Mutations in a helical minibinder directed at a streptococcal transferase

The starting design was a 68-residue minibinder that laid two helices against the strands and loops of a transferase from Streptococcus. Structures and effects on binding alike were computed, and none was measured.

Target sequence: MLGQGTYIAKNVGIITSNHDFQNLAEDQKGKDVIIGKHCRIGMNSVILPGVILGDHTIVGAGAVVTHSFPDGYCIIGGNPARIIKTLDISE

Starting design: SKEIIKKLIKTLDTMIPIAANIVELLEKRAEKEGSPEIEEIIDYLLEIIQILIEIKDILTEILEEEES

Co-folded model of the target and the binder:
């Protein structure tokens, strides 16, 4: 699920299942990925199953997001992704 | 040497927050004015930040291996 105003760059892998296939068989439902409003998902990043990203989350290029950042309002990066900076953009 | 690696890591710890602060300022401008140029600059800065983090992680691994 993607919130409004969220931008997803090229080669982003959003993975909703920990199954062997990329959901080809649809035999087993994976965990949803929830991305809030006004997020920016950097190029070549990967978001694992069950991850929740709150509003105004910026995912750095190439990041591997292995856990949730539900509060949003942050820049995350690295593998595994961690908070680089909290954002103050809701005025 | 270890001292050079430590200095490089410290330099990266300075550069990464600076780049992140610039991203924050540009995101605030993009919400207000929204231009293709600002979006492109943000994308480049995010790529730069990723490179800096990768270098820091590599240097940290090297330093940890030397201490084991």
């Amino acid at each position: 699920m993607l919130g409004q105003g969220t931008y997803i760059a090229k080669n982003v892998g959003i993975i909703t299942s920990n199954h062997d296939f990329q959901n080809l068989a649809e035999d087993q439902k994976g965990k949803d990925v929830i991305i809030g409003k006004h997020c920016r998902i950097g190029m070549n990043s990967v978001i694992l199953p069950g991850v929740i990203l709150g509003d105004h989350t910026i995912v750095g290029a190439g990041a591997v997001v292995t856990h949730s950042f539900p509060d949003g309002y942050c820049i995350i990066g690295g593998n595994p992704a961690r908070i680089i900076k909290t954002l103050d953009i809701s005025e | 040497s270890k001292e050079i690696i430590k200095k490089l890591i410290k330099t990266l710890d300075t550069m990464i927050p600076i780049a992140a602060n610039i991203v924050e300022l540009l995101e605030k401008r993009a919400e207000k004015e929204g231009s293709p140029e600002i979006e492109e600059i943000i994308d480049y800065l995010l790529e730069i930040i990723q490179i800096l983090i990768e270098i820091k992680d590599i240097l940290t691994e090297i330093l940890e291996e030397e201490e084991s």

The binder's first helix ran past the target's Ile75 and the stretch from Lys85 to Ile89. Its second helix reached from the target's Arg40, across Ile58 and Ala61, to Arg82 and Ile84. Nonpolar packing was accompanied by salt bridges between binder carboxylates and the target's Arg40, Arg82 and Lys85. Each trial was made on, and compared with, the best design so far, here called the working design.

The first trial made the mutation E24K. The binder's Glu24 packed against the target's Lys85 and Leu87, formed a salt bridge with Lys85 and hydrogen bonded to the backbone of Asp88. Predicted affinity fell, and the mutation was dropped. The model could not place this variant with confidence, but a positive charge where a carboxylate had paired with lysine would plausibly turn attraction into repulsion.

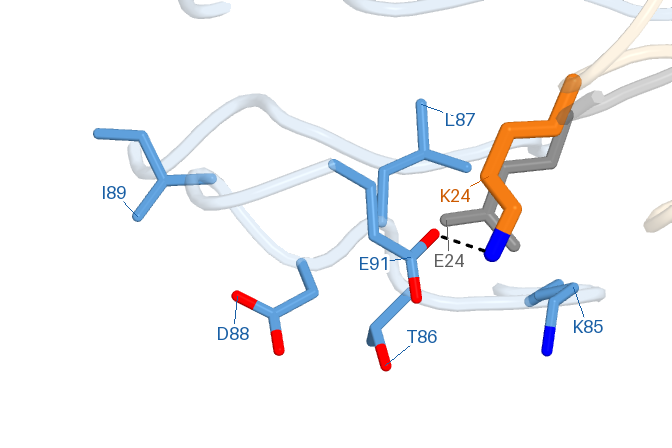
E24K near the target's Lys85, Leu87 and Asp88, with the old side chain gray, the new one orange and target residues blue. Each close-up shows one of several predicted models, with close polar atoms joined by dashes; only those that persist from model to model count as bonds in the text.

The second trial, E24H, exchanged the same salt-bridging glutamate for an imidazole. This was predicted to diminish binding and was not kept. No reliable binding arrangement emerged. Histidine can accept a hydrogen bond but is mostly neutral, so it probably could not replace the charge pairing with the target's Lys85.

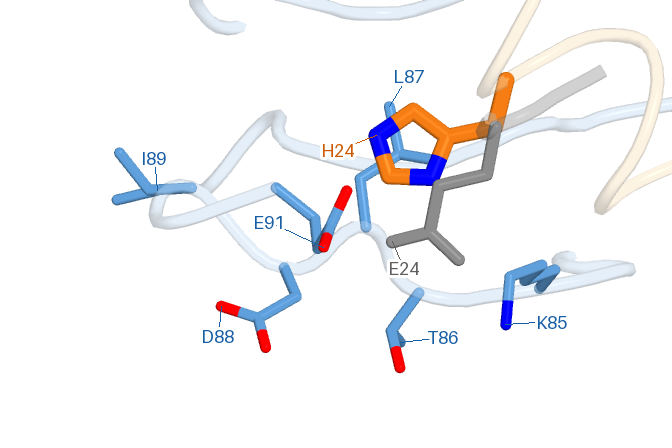
E24H beside the target's Lys85, Leu87 and Asp88.

In the third trial, E24R put arginine in place of the glutamate that linked the target's Lys85 and Asp88. Computed binding went down, leaving the starting design in place. The geometry was again uncertain, though arginine is positive and donates hydrogen bonds, making it an unlikely substitute for a negative acceptor.

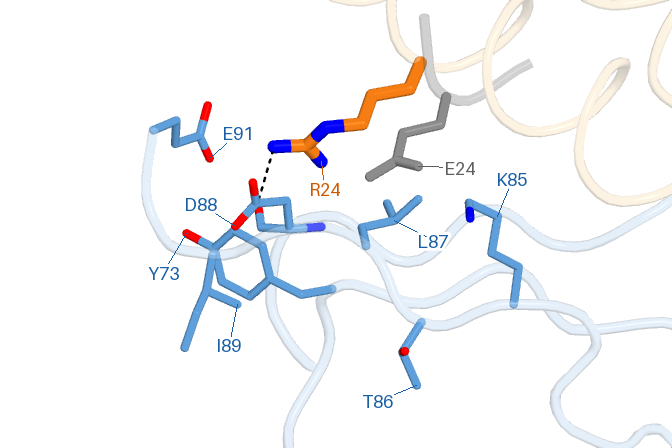
E24R with the target's Tyr73, Lys85, Leu87 and Asp88.

The fourth trial introduced E24Y, an aromatic ring where glutamate had lain against the target's Lys85 and Leu87. By the model, this variant was less likely to bind, and it was set aside. Its contacts could not be read with confidence. Any packing offered by the ring presumably did not make up for the missing carboxylate.

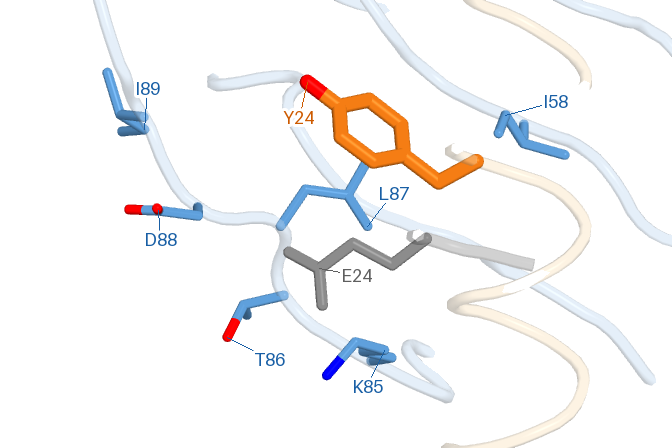
E24Y near the target's Lys85, Leu87 and Ile89.

The fifth trial, L46F, changed a leucine on the second helix that rested on the target's Arg40 and Ile58. Predicted affinity fell, so leucine stayed. The model found no dependable placement for the variant. Since both residues are hydrophobic, the difficulty may have been the greater bulk and flat, rigid shape of phenylalanine.

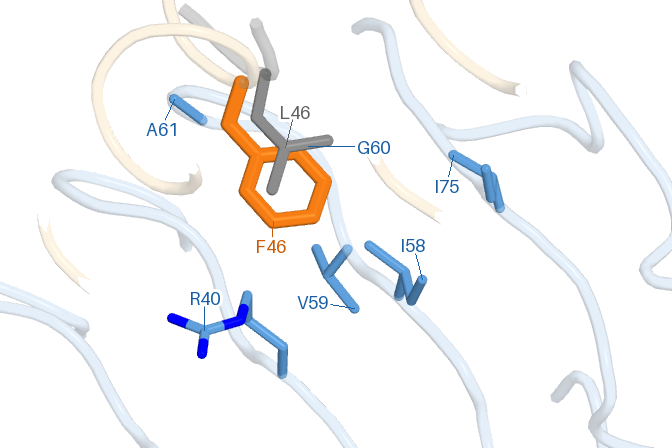
L46F among the target's Arg40, Ile58, Gly60 and Ala61.

The sixth trial, E24N, replaced the glutamate paired with the target's Lys85 by a shorter, neutral amide. Computed binding went down and the mutation was discarded. Although the docking was too uncertain to interpret, the result suggested that polarity alone was insufficient here, and that charge, reach or both mattered.

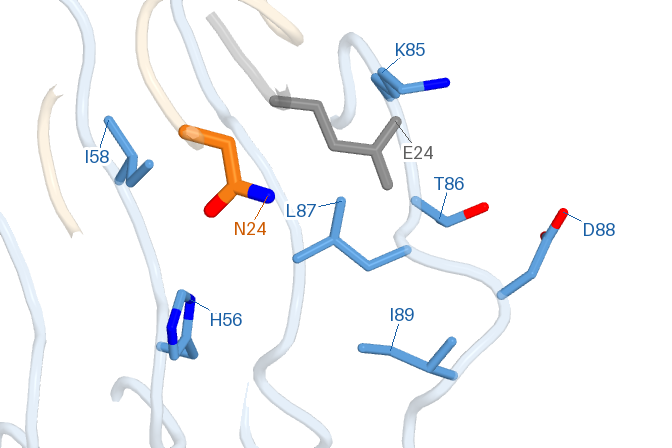
E24N alongside the target's Lys85, Leu87 and Asp88.

The seventh trial made E39S on the second helix, where the binder's Glu39 formed a salt bridge with the target's Arg40. Predicted affinity rose, and this became the working design. Ser39 hydrogen bonded to the same arginine. The contacts did not clearly explain the gain, but Arg40 also paired with the binder's Glu27, so a small, less flexible partner may have served better than another long carboxylate.

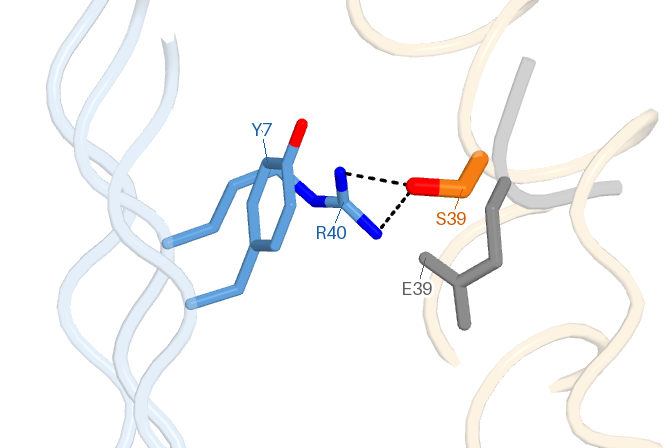
E39S with the target's Arg40 and Tyr7.

The eighth trial combined A20L/V23T. The binder's Ala20 had packed against the target's Lys85, and Val23 against Ile75. The pair was predicted to diminish binding and was not carried forward. Leu20 reached the target's Ile75, Ile84 and Lys85, whereas Thr23 only grazed Ile58 and Ile75. The binder's Asn21, Leu46 and Ile53 lost their packing on the target's Lys85, Gly60 and Gly77, respectively. The larger leucine may have shifted the helices, or the threonine hydroxyl may have suited the nonpolar surface poorly.

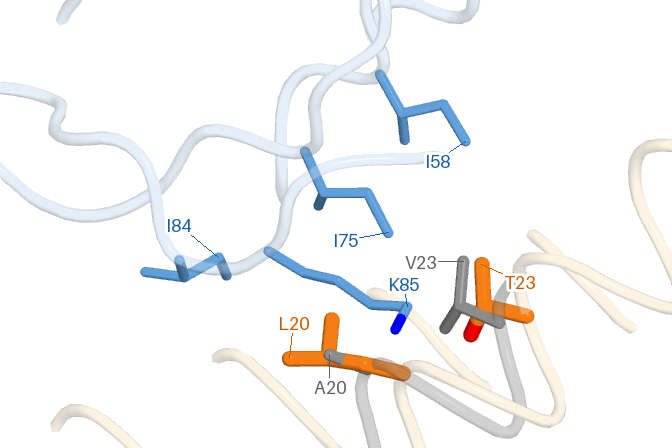
A20L/V23T against the target's Ile58, Ile75, Ile84 and Lys85.

In the ninth trial, Q50G removed a side chain that packed on the target's Ala61 and Gly62 and hydrogen bonded to the backbone of Gly78. Computed binding went up, and Gly50 joined Ser39 in the working design. The glycine itself hardly met Ala61, but the binder's Leu46 gained a backbone-to-backbone hydrogen bond with that target residue. Glycine usually destabilizes a helix, yet here it probably let the helix settle closer to a loop of small residues.

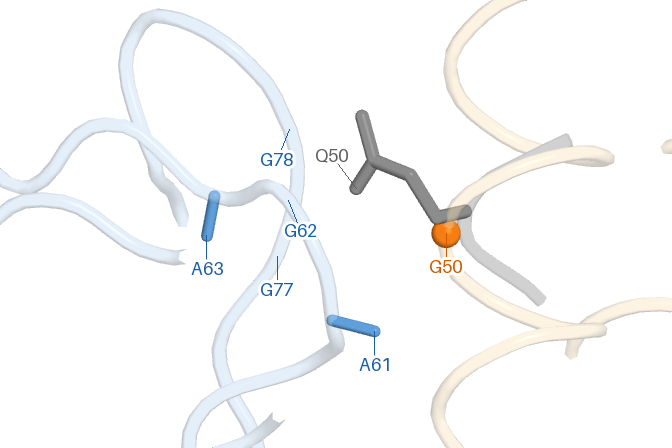
Q50G facing the target's Ala61, Gly62 and Gly78.

The tenth trial paired K7R/I42L. The binder's Lys7 had no lasting contact with the target, while Ile42 lay against the target's Arg40. Predicted affinity was essentially unchanged, and the working design was retained. Arg7 likewise made no steady contact, and Leu42 packed on Arg40 as isoleucine had, consistent with two conservative exchanges.

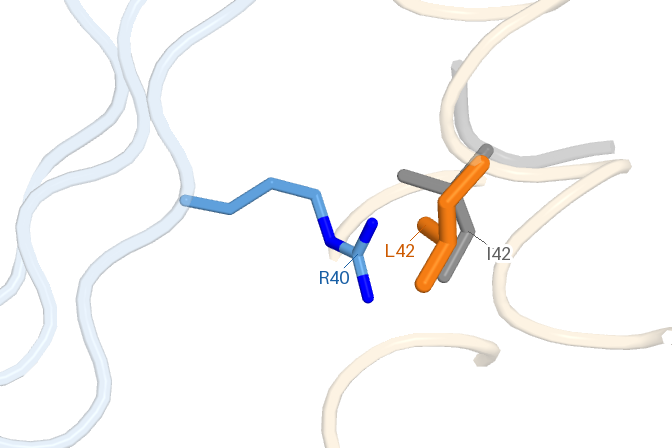
I42L next to the target's Arg40.

The eleventh trial returned to E24Y, now in the presence of Ser39 and Gly50. Glu24 still held the target's Lys85, Leu87 and Asp88 backbone. Predicted affinity fell steeply, and the glutamate was kept. Tyr24 packed on Leu87 alone, with neither the salt bridge nor the hydrogen bond, and the binder's Lys28 also lost its bond to the Asp88 backbone. New packing of the binder's Ile16 on the target's Ile84 did not compensate. Glu24 thus appeared to anchor this part of the helix, supporting a neighbor's contact as well as its own.

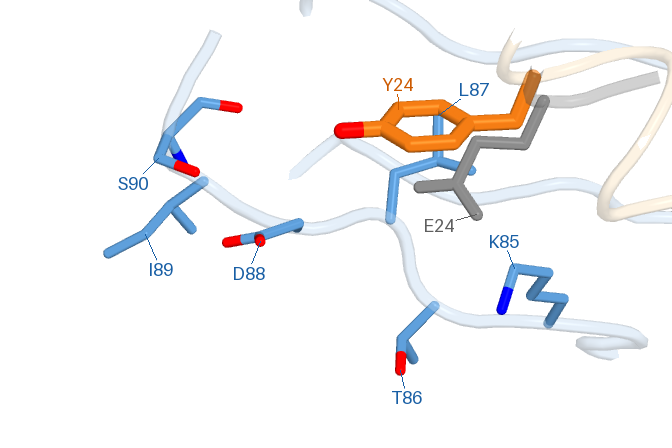
E24Y beside the target's Lys85, Leu87, Asp88 and Ile89.

The twelfth trial introduced E27Y/I53M. The binder's Glu27 formed a salt bridge with the target's Arg40 and packed on Ile58, while Ile53 rested on the target's Gly77 and Ile84. By the model, the variant was more likely to bind, and both mutations entered the working design. Tyr27 packed on the target's Arg40, Ile58 and Ile89 and hydrogen bonded to His56 and the His38 backbone. Met53 kept the earlier contacts and extended to Gly78 and Arg82.

The binder's Glu31 also began to pack on and hydrogen bond to the target's His38. On the other hand, the binder's Asp43 lost a hydrogen bond to the target's Tyr7, Leu46 lost its packing on Arg40, and the binder's Lys56 came near the like-charged Arg82. The broader coverage by a hydroxyl-bearing ring and a flexible methionine probably outweighed these costs, although their separate contributions were unknown.

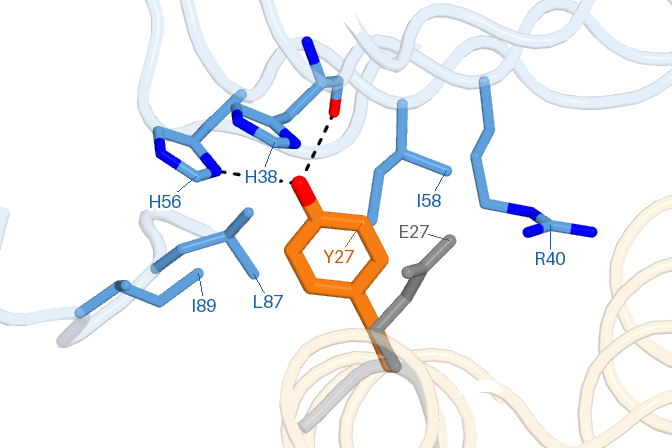
E27Y among the target's His38, Arg40, His56, Ile58 and Ile89.

The thirteenth trial made N21L/V23W. The binder's Asn21 packed on and hydrogen bonded to the target's Lys85, and Val23 sat against Ile58 and Ile75. Computed binding went down, and neither mutation was adopted. Leu21 preserved only the packing. Trp23 additionally reached the target's Arg40, and the binder's Leu46 gained contact with Val59. However, Tyr27 lost its Arg40 packing and its bond to the His38 backbone, and Glu24 no longer packed on Lys85. Tryptophan may have crowded its neighbors, though the missing asparagine hydrogen bond could also have contributed.

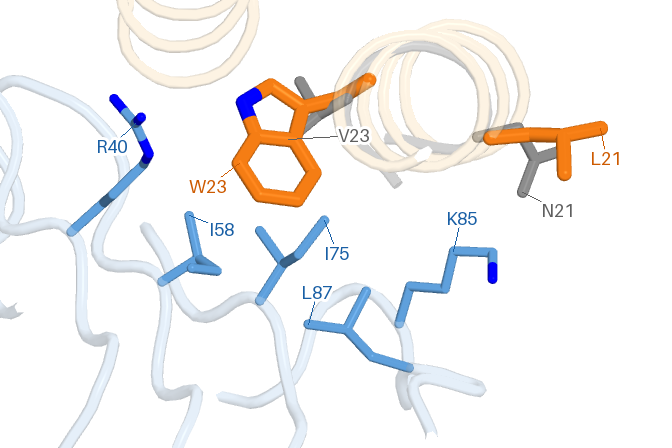
N21L/V23W with the target's Arg40, Ile58, Ile75 and Lys85.

The fourteenth trial combined E31L/I42L. The binder's Glu31 touched and hydrogen bonded to the target's His38, and Ile42 packed on Arg40. The pair was predicted to boost binding and was carried forward. Leu31 lay against the target's His38, His56 and Ile89, while Leu42 stayed on Arg40. The binder's Asp43 regained its bond to the target's Tyr7, and Leu46 again packed on Arg40, although Tyr27 ceased to. Because I42L had made little difference alongside K7R, nonpolar burial by Leu31 was the likelier cause, but it was never tested alone.

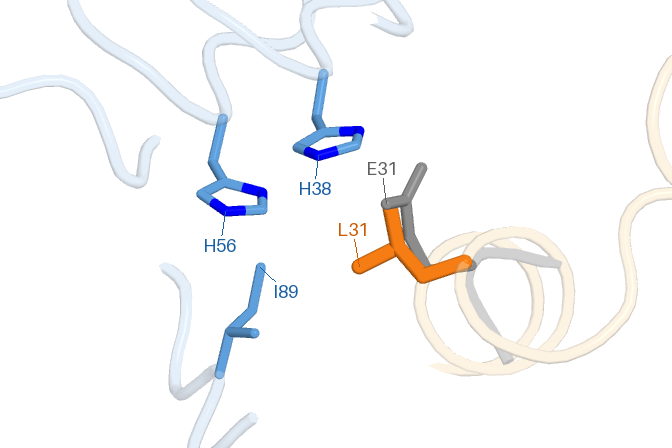
E31L against the target's His38, His56 and Ile89.

The fifteenth trial, P17M/T60E, altered two binder residues that had no consistent contact with the target. Computed binding stayed about level, and the pair was not taken up. Met17 brushed the target's Ile84 and Lys85, and Glu60 only just reached Arg82. The binder's Ile16 gained packing on Ile84 while Asn21 lost it on Lys85. These peripheral changes were apparently minor or offset one another.

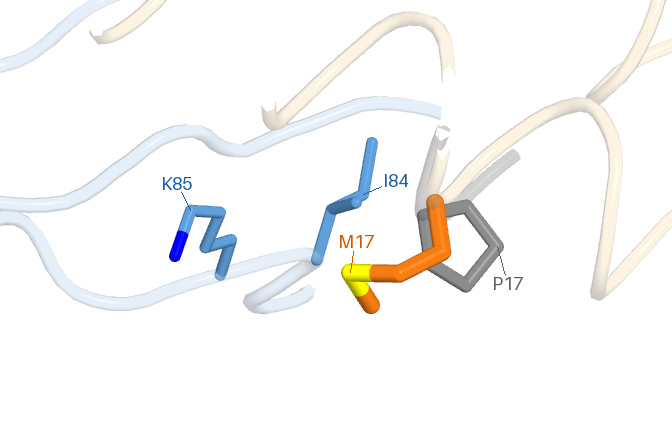
P17M near the target's Ile84 and Lys85.

The sixteenth trial made L25I/E61N, at binder positions where neither side chain steadily engaged the target. Predicted affinity held roughly constant, and the working design stood. The new residues also stayed out of regular contact, which probably explained the lack of effect.

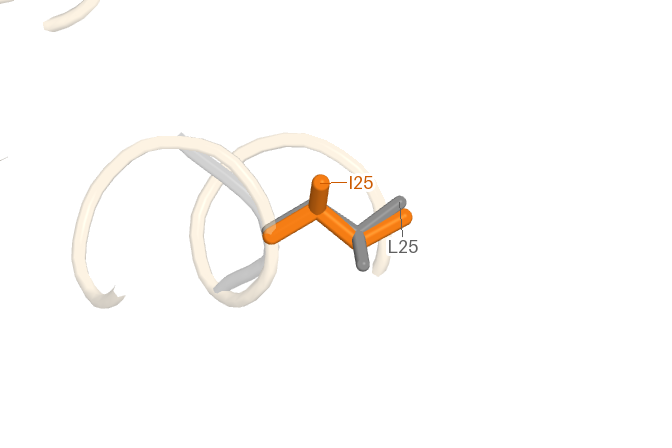
L25I, with no target residue close enough to be drawn.

The best design overall was therefore that of the fourteenth trial, carrying E27Y/E31L/E39S/I42L/Q50G/I53M. Its predicted affinity was far above that of the starting design, and its interface was modelled with confidence.

Final design: SKEIIKKLIKTLDTMIPIAANIVELLYKRALKEGSPEISEILDYLLEIIGILMEIKDILTEILEEEES

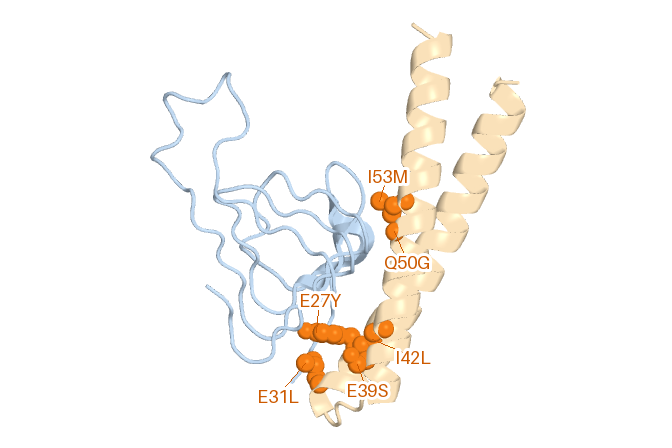
The whole final complex, with the target pale blue, the binder pale orange and side chains that differ from the start as orange spheres.

On the first helix, the predictions favored glutamate at binder position 24, pairing with the target's Lys85 and sharing the Asp88 backbone with the binder's Lys28. Every replacement tried there, whether positive, aromatic or neutral and polar, lowered computed binding. The target's His38, His56, Ile58 and Ile89 were best served by a hydrogen-bonding aromatic at position 27 and an aliphatic side chain at 31, each adopted as part of a pair. The binder's Ala20, Asn21 and Val23 were best left alone, as both paired mutations that added bulk there fared worse.

On the second helix, the model favored a small hydroxyl at binder position 39 and leucine or isoleucine at 42, both against the target's Arg40. It preferred leucine to phenylalanine at 46, and glycine to glutamine at 50, opposite the target's Ala61 loop. A flexible hydrophobe at 53 covered the target's Gly77, Gly78, Arg82 and Ile84. The binder's Asp43 and Asp57, never varied, formed salt bridges with the target's Arg40 and Arg82, and its Glu47 packed on the target's Met43 and Ala61. The predictions thus favored keeping the carboxylate at Lys85, covering the nonpolar patches and avoiding bulk where the helices already lay close, with little expected from mutations outside the interface.